Shaping a nanobody against a DUF7344 domain

The starting design is a nanobody of 121 residues that lies across the helices and C-terminal tail of a DUF7344 domain-containing protein from Haloarculaceae. Every structure and binding effect here is a computed estimate, and nothing has been measured.

Target: MSPASDGGSDTSLSREEMYSLLASRWRRYTLYCLFVYTTPVSLATVADTVAEFEHGVPAETIPDERLTVYMRLYHTHVPKLASAGVVDYDQSEDTLSPDTGLAQLEPYLRADALDDLDDHGSWPIER

Starting nanobody: QVQLVESGGGLVQAGGSLRLSCAASGYTFIIRSMGWFRQAPGKEREGVAAMRSKDGSTLYADSVKGRFTISRDKGKNTVYLQMDSLKPEDTATYYCAARSLPASISSWDHWGQGTQVTVSS

This is the structural model for those sequences.
Amino acid sequence: MSPASDGGSDTSLSREEMYSLLASRWRRYTLYCLFVYTTPVSLATVADTVAEFEHGVPAETIPDERLTVYMRLYHTHVPKLASAGVVDYDQSEDTLSPDTGLAQLEPYLRADALDDLDDHGSWPIER
Amino acid sequence: QVQLVESGGGLVQAGGSLRLSCAASGYTFIIRSMGWFRQAPGKEREGVAAMRSKDGSTLYADSVKGRFTISRDKGKNTVYLQMDSLKPEDTATYYCAARSLPASISSWDHWGQGTQVTVSS
Repeated sequence: MSPASDGGSDTSLSREEMYSLLASRWRRYTLYCLFVYTTPVSLATVADTVAEFEHGVPAETIPDERLTVYMRLYHTHVPKLASAGVVDYDQSEDTLSPDTGLAQLEPYLRADALDDLDDHGSWPIER
Repeated sequence: QVQLVESGGGLVQAGGSLRLSCAASGYTFIIRSMGWFRQAPGKEREGVAAMRSKDGSTLYADSVKGRFTISRDKGKNTVYLQMDSLKPEDTATYYCAARSLPASISSWDHWGQGTQVTVSS
């Protein structure tokens, strides 16, 4: 057990750590949000987006599911990503931003993105 | 983020043709669909054509079927709108748009600044 005098760690992730972080669909969807939205982005916005990716319907039509997503992001996924140095979570604002470790995951996210972000149902071209 | 830049607009006589281009840059891997919308003065913006990134499938507004064709380059970061048999009612500002999010937050969440197409009689 090393003494943590400065608390900082290298942003280099082992292969095992990268696979562990990317094993969850909801962690991958959370990371995609950081490429889509201007950051800092609220955790509530990320949770809405993740719930819609997961369920293929607007978040306002699935309030129980979006609450479940938010609670899991808040209690499990965000802490795991933050402790690995991949995201920066601002507790006081309830917002996420990229941290220095995200760059290591980006090539893997690029490889899977089309399958992860596929549309559900029809896609109208009206407003 | 993603940036979209349109080009190819201009003035053309009825019956003529134009080809619009839309180049996407930035984190383009998050784009699920790209498409074209148009807005004439005093009218609501309307969808014209769209293409799904995954399989290249297309969708067209009824008013342009058979006259307009959406396509893309091999890199999939540029889409085109070939507009043939143009009519004065096609006169509008044409916008490129991208869809990177589920519909309930935003159906189309990235937009270009628009390019003017004017079809004279």

Numbering runs sequentially along each chain. The nanobody's CDR1 rests on helical target residues around Phe35 and Leu117, CDR2 meets Asp118 and Trp123 in the tail, and CDR3 reaches Val36, Tyr37 and Phe53. Each trial makes replacements in the parent, the best nanobody so far, and is compared with it.

What do Tyr27Trp, Phe29Ile, Leu59Ile and Ser100Ile do together? Tyr27 touches the target's Phe35, Phe29 sits among its Tyr32, Phe35, Leu109, Arg110 and Ala113, Leu59 meets its Trp123, and Ser100 grazes its Val36. Predicted binding is reduced, and the variant has no reliable placement. Losing the well-surrounded Phe29 ring is one possible cause among the four.

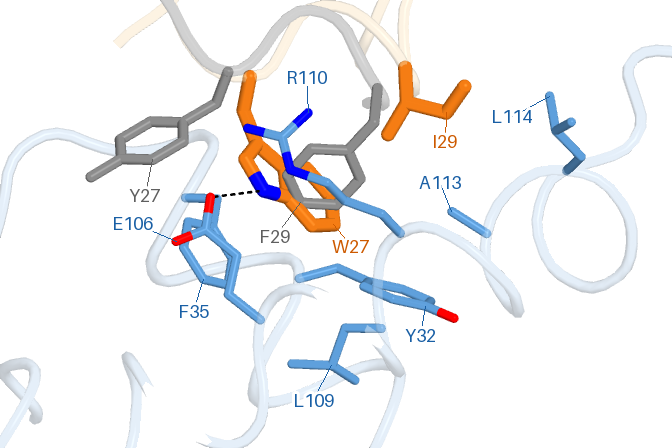
Phe29Ile and Tyr27Trp near the target's Tyr32, Phe35 and Arg110, with old side chains gray, new ones orange and target residues blue. Throughout, dashed lines are the polar contacts of just the one model drawn; the text follows the consensus of the predictions, so the two can differ.

How do Arg32Tyr and Ala50Phe fare? Arg32 lies against the target's Leu117 and forms a salt bridge with its Asp119, while Ala50 touches its Trp123. Predicted binding is essentially unchanged, so the parent stays. The new tyrosine keeps both neighbors without the charge pairing, and Phe50 adds the target's Pro124. Either the salt bridge matters little or extra packing offsets it.

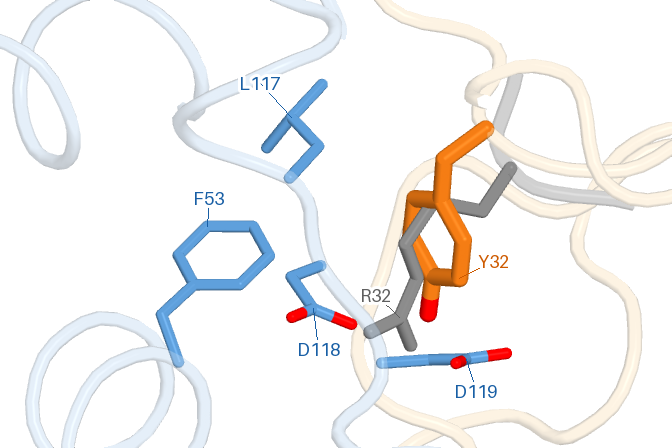
Arg32Tyr beside the target's Leu117, Asp118 and Asp119.

What about Phe29Ile with Pro102Lys? Phe29 occupies its helical patch, and Pro102 rests on the target's Phe53. This is a far poorer predicted binder, with no dependable pose. Isoleucine may be a poor stand-in for a broad, flat ring, though the lysine could also be responsible.

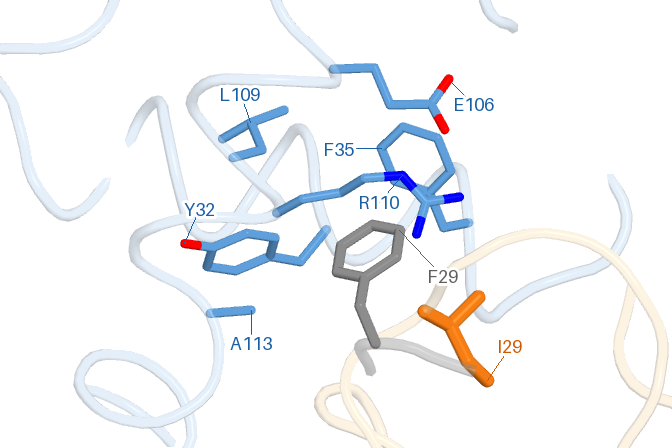
Phe29Ile, overlaid on the parent's pose, among the target's Tyr32, Phe35, Leu109 and Arg110.

Where do Leu59Tyr and Ser106Asn lead? Leu59 touches the target's Trp123, and Ser106 has no lasting partner. Predicted binding is improved, and this variant becomes the parent. Tyr59 spans the target's Trp123 and Pro124, while Asn106 hydrogen-bonds to its Ser122, backbone included. The binder's Arg32 and Ser33 also gain hydrogen bonds to the tail. A broader ring and a longer polar side chain plausibly help hold this loop together.

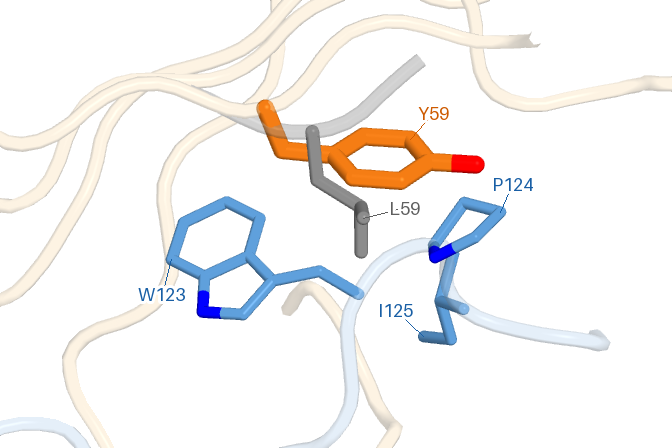
Leu59Tyr next to the target's Trp123, Pro124 and Ile125.

What happens with Ala50Phe and Pro102Tyr? Ala50 sits by the target's Trp123, and Pro102 now touches its Thr49, Glu52 and Phe53. Predicted binding is much weaker, and no convincing arrangement emerges. Since Phe50 was tolerated earlier, suspicion falls on Tyr102, although Phe50 now has Tyr59 to share space with.

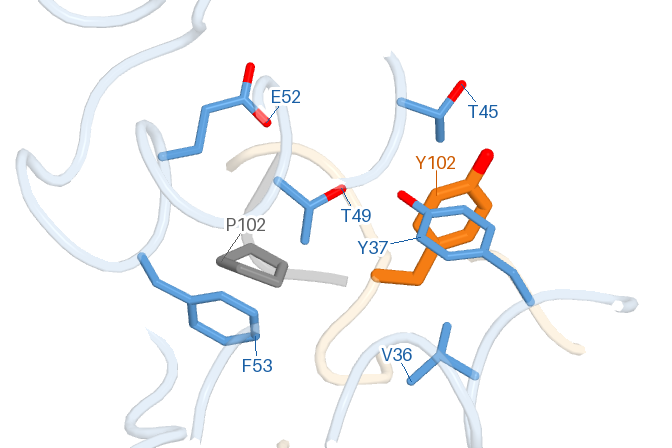
Pro102Tyr, overlaid on the parent's pose, near the target's Thr49, Glu52 and Phe53.

What comes of Arg32Lys and Pro102Asp? Arg32 holds the target's Asp119 and hydrogen-bonds to the backbone of its Leu117 and Asp118, while Pro102 lies by its Glu52 and Phe53. The modelled interaction gets much weaker. The nanobody shifts, Lys32 only brushes the tail, Asp102 ends up on the target's Val36, and the binder's Tyr27 and Ile30 lose packing. Aspartate may be unwelcome near Glu52, and keeping a positive charge at 32 does not preserve arginine's contacts.

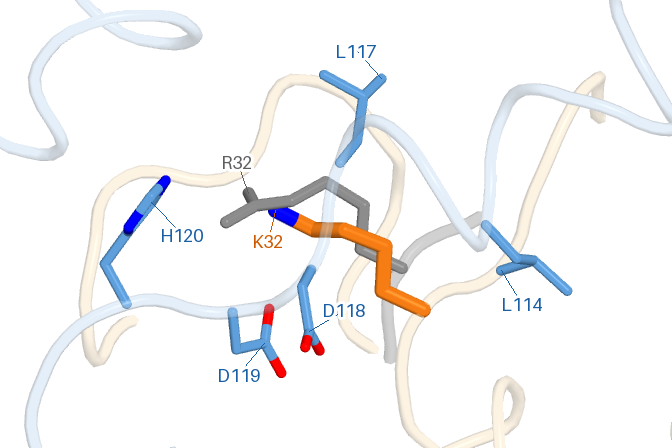
Arg32Lys by the target's Leu117, Asp118 and Asp119.

How does the combination of Arg32Gln, Ser100Thr, Pro102Arg and Trp108Phe do? Arg32 and Pro102 have the same partners as before, Ser100 skims the target's Val36, and Trp108 covers its Trp123 and Ile125. The result is a better predicted binder and the new parent. Gln32 retains a hydrogen bond to the target's Leu117 backbone, and Phe108 keeps Ile125. Thr100 and Arg102 both settle against the target's Val36, with Arg102 also bonding to its backbone and lying along Tyr37. The binder's Leu101 trades Tyr37 for the target's Tyr32, Thr49 and Leu117. A better-seated CDR3 probably helps, but no single replacement can take the credit.

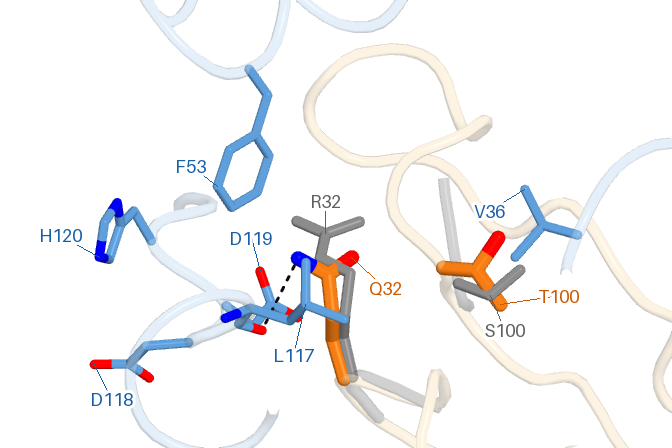
Arg32Gln and Ser100Thr with the target's Val36, Leu117 and Asp119.

What follows from Arg52Tyr, Leu101Ile, Asn106Ile and Ser107Glu? Arg52 touches the target's Trp123 and bonds to the backbone of its Asp119 and Gly121, as Asn106 does at Ser122. Leu101 sits between the target's helices, and Ser107 barely reaches its Ile125 and Arg127. Predicted binding is sharply reduced, leaving the pose uncertain. Removing hydrogen-bond donors at 52 and 106 together may release the tail.

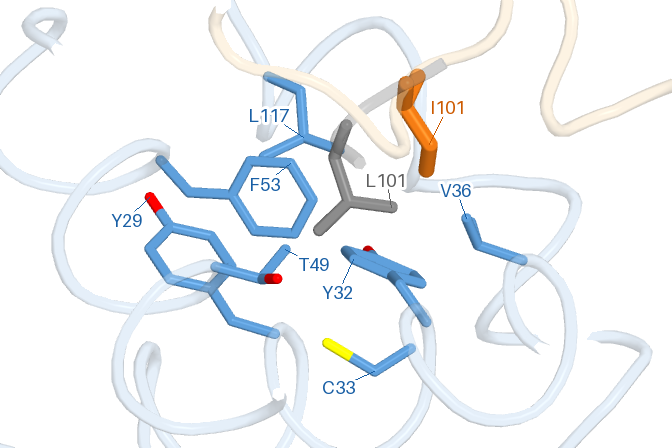
Leu101Ile amid the target's Tyr32, Val36, Thr49, Phe53 and Leu117.

And Tyr27Phe, Ser33Gln, Tyr59Trp and Asn106Gly? On the target, Tyr27 meets Phe35, Ser33 bonds to Asp119, Tyr59 covers Trp123 and Pro124, and Asn106 bonds to Ser122. The set is predicted to destabilize the complex greatly. The first three positions keep or extend their contacts, but Gly106 loses its hydrogen bond. The binder's Leu101 also leaves the target's Leu117, and Arg102 loses its backbone bond. Glycine's flexibility may loosen CDR3 as a whole.

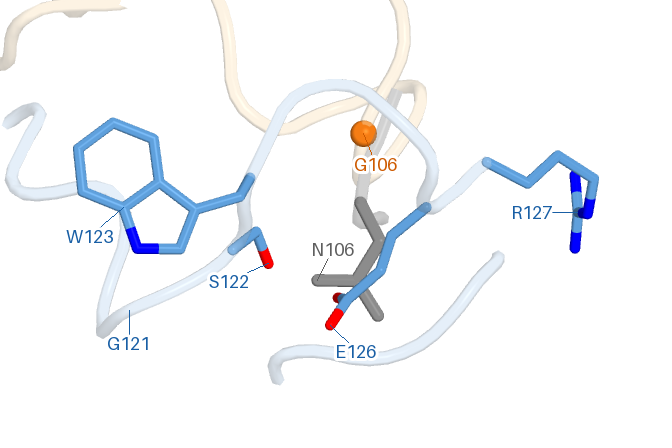
Asn106Gly near the target's Gly121, Ser122 and Trp123.

What is the effect of Arg52Lys with Arg102Pro, which restores the original proline? Both arginines bond to target backbone, Arg52 in the tail and Arg102 at Val36. Predicted binding is far weaker. Lys52 still touches the target's Trp123 and Pro102 meets its Tyr32, Cys33 and Val36, but those hydrogen bonds are gone and CDR1 loses some packing. Arginine's forked, donor-rich tip may be hard to replace at one or both sites.

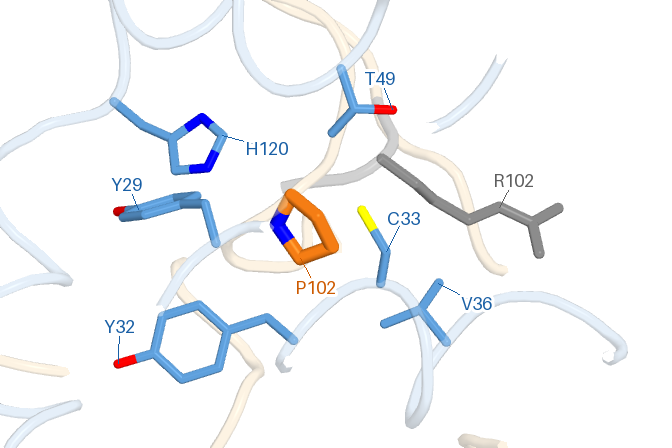
Arg102Pro, with the parent overlaid on the new pose, near the target's Tyr32, Cys33 and Val36.

How do Arg102Leu and Phe108His compare with the parent? Arg102 engages the target's Val36 and Tyr37, and Phe108 touches its Ile125. They make a much poorer predicted binder. Leu102 keeps the packing but cannot donate a side-chain hydrogen bond, His108 finds no regular partner, and the binder's Ser33 and Lys54 lose contacts with the tail. The missing bond to Val36 is a plausible contributor.

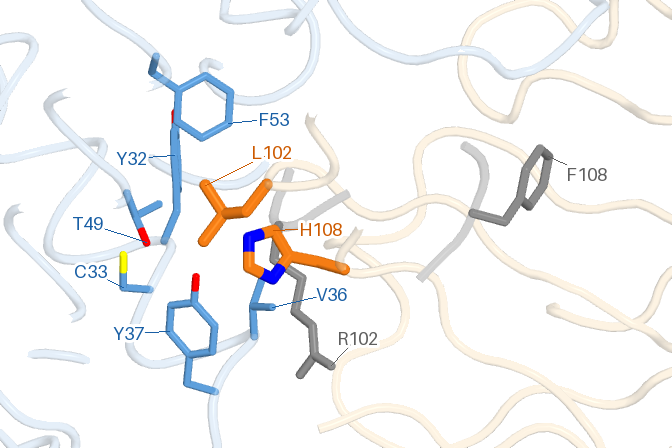
Arg102Leu and Phe108His, with the parent overlaid on the new pose and the target's Val36, Tyr37 and Phe53 drawn.

What do Gln32Ile, Tyr59Phe, Leu101Trp and Arg102Tyr bring? Gln32 and Arg102 bond to the target's backbone at Leu117 and Val36, Tyr59 lies on its Trp123 and Pro124, and Leu101 nestles between its helices. The modelled interaction gets far weaker, with no trustworthy binding position. Adjacent large rings may overcrowd CDR3, and isoleucine cannot make glutamine's hydrogen bond.

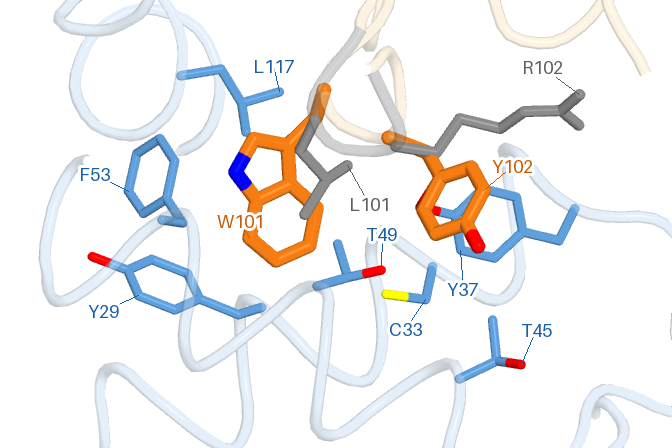
Leu101Trp and Arg102Tyr near the target's Tyr37, Thr49, Phe53 and Leu117.

What about pairing Leu101Ile with Phe108Met? Leu101 touches the target's Tyr32, Val36, Thr49, Phe53 and Leu117, and Phe108 its Ile125. Predicted binding is greatly improved, giving a new parent. Ile101 gives up Val36 but reaches the target's Tyr29 and Cys33, suggesting that its branched shape fits this hydrophobic pocket better. Met108 makes no steady contact and Gln32 loses its backbone bond, so neither interaction seems essential. An indirect benefit from methionine remains possible, and the earlier setback involving Ile101 probably came from its companion replacements.

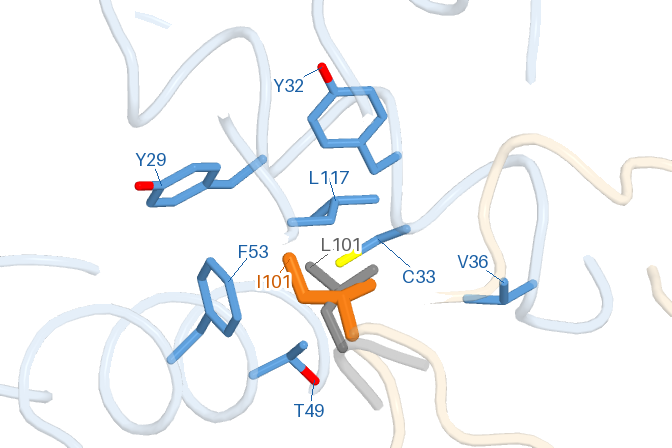
Leu101Ile among the target's Tyr29, Tyr32, Cys33, Thr49, Phe53 and Leu117.

How do Phe29Tyr and Lys54Gly turn out? Phe29 fills its helical patch, while Lys54 touches the target's Leu114 and forms salt bridges with its Asp115 and Asp118. Predicted binding is heavily reduced. The new tyrosine bonds to the target's Glu106 but leaves its Tyr32, Leu109 and Ala113. Gly54 holds nothing, and the binder's Ile101 loses part of its pocket. One new hydrogen bond apparently cannot repay the lost packing and charge pairing.

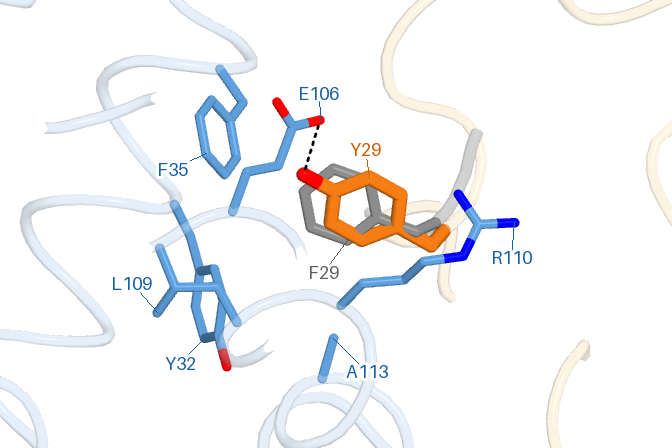
Phe29Tyr near the target's Phe35, Glu106 and Arg110.

What results from Tyr27Val, Phe29Asp, Ile30Gln and Tyr59Phe? On the target, Tyr27 touches Phe35 and Glu106, Phe29 its usual patch, Ile30 Tyr32, Val36 and Leu117, and Tyr59 Trp123 and Ile125. These replacements are predicted to destabilize the complex severely, and no clear pose is found. Making CDR1 smaller and more polar likely strips away its hydrophobic fit.

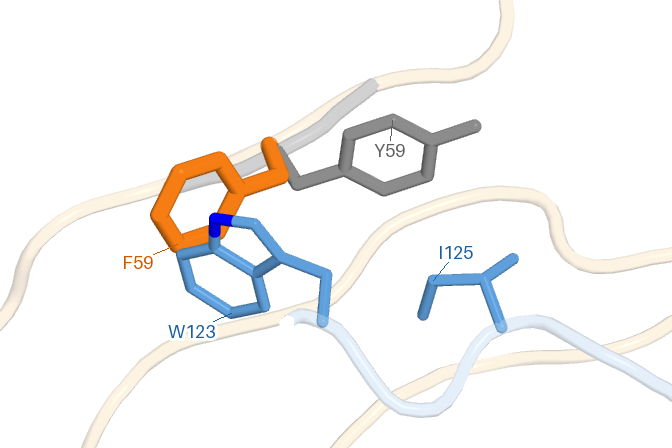
Tyr59Phe, overlaid on the parent's pose, beside the target's Trp123 and Ile125.

The best design overall is the one produced by Leu101Ile with Phe108Met, a far better predicted binder than the start, with a confidently modelled interface. It carries Arg32Gln, Leu59Tyr, Ser100Thr, Leu101Ile, Pro102Arg, Ser106Asn and Trp108Met.

Final nanobody: QVQLVESGGGLVQAGGSLRLSCAASGYTFIIQSMGWFRQAPGKEREGVAAMRSKDGSTYYADSVKGRFTISRDKGKNTVYLQMDSLKPEDTATYYCAARTIRASINSMDHWGQGTQVTVSS

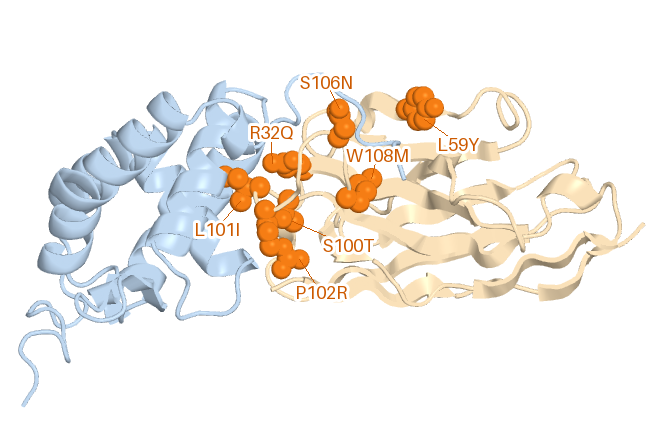
The whole final complex, with the target pale blue, the binder pale orange and side chains that differ from the start as orange spheres.

The predictions favor a binder that covers the target's helices with hydrophobic side chains: Tyr27 and Phe29 around the target's Phe35, Ile30 and Thr100 on its Val36, and Ile101 in the pocket by its Cys33 and Phe53. Beside these, the binder's Arg102 offers both packing and a backbone hydrogen bond. Along the target's tail, they favor positive charges, Lys54 and Arg99, facing the aspartates, with Arg52 and Tyr59 against Trp123. Asn106 arrived with an improvement, though its hydrogen bond is not evident in the final model, and binder positions 32 and 108 accept more varied chemistry.

The predictions discourage replacing the binder's Phe29, Arg52, Lys54 or Arg102, crowding 101 and 102 with large rings, and making the hydrophobic face of CDR1 polar. Because replacements always came in groups, these preferences are inferences from combinations.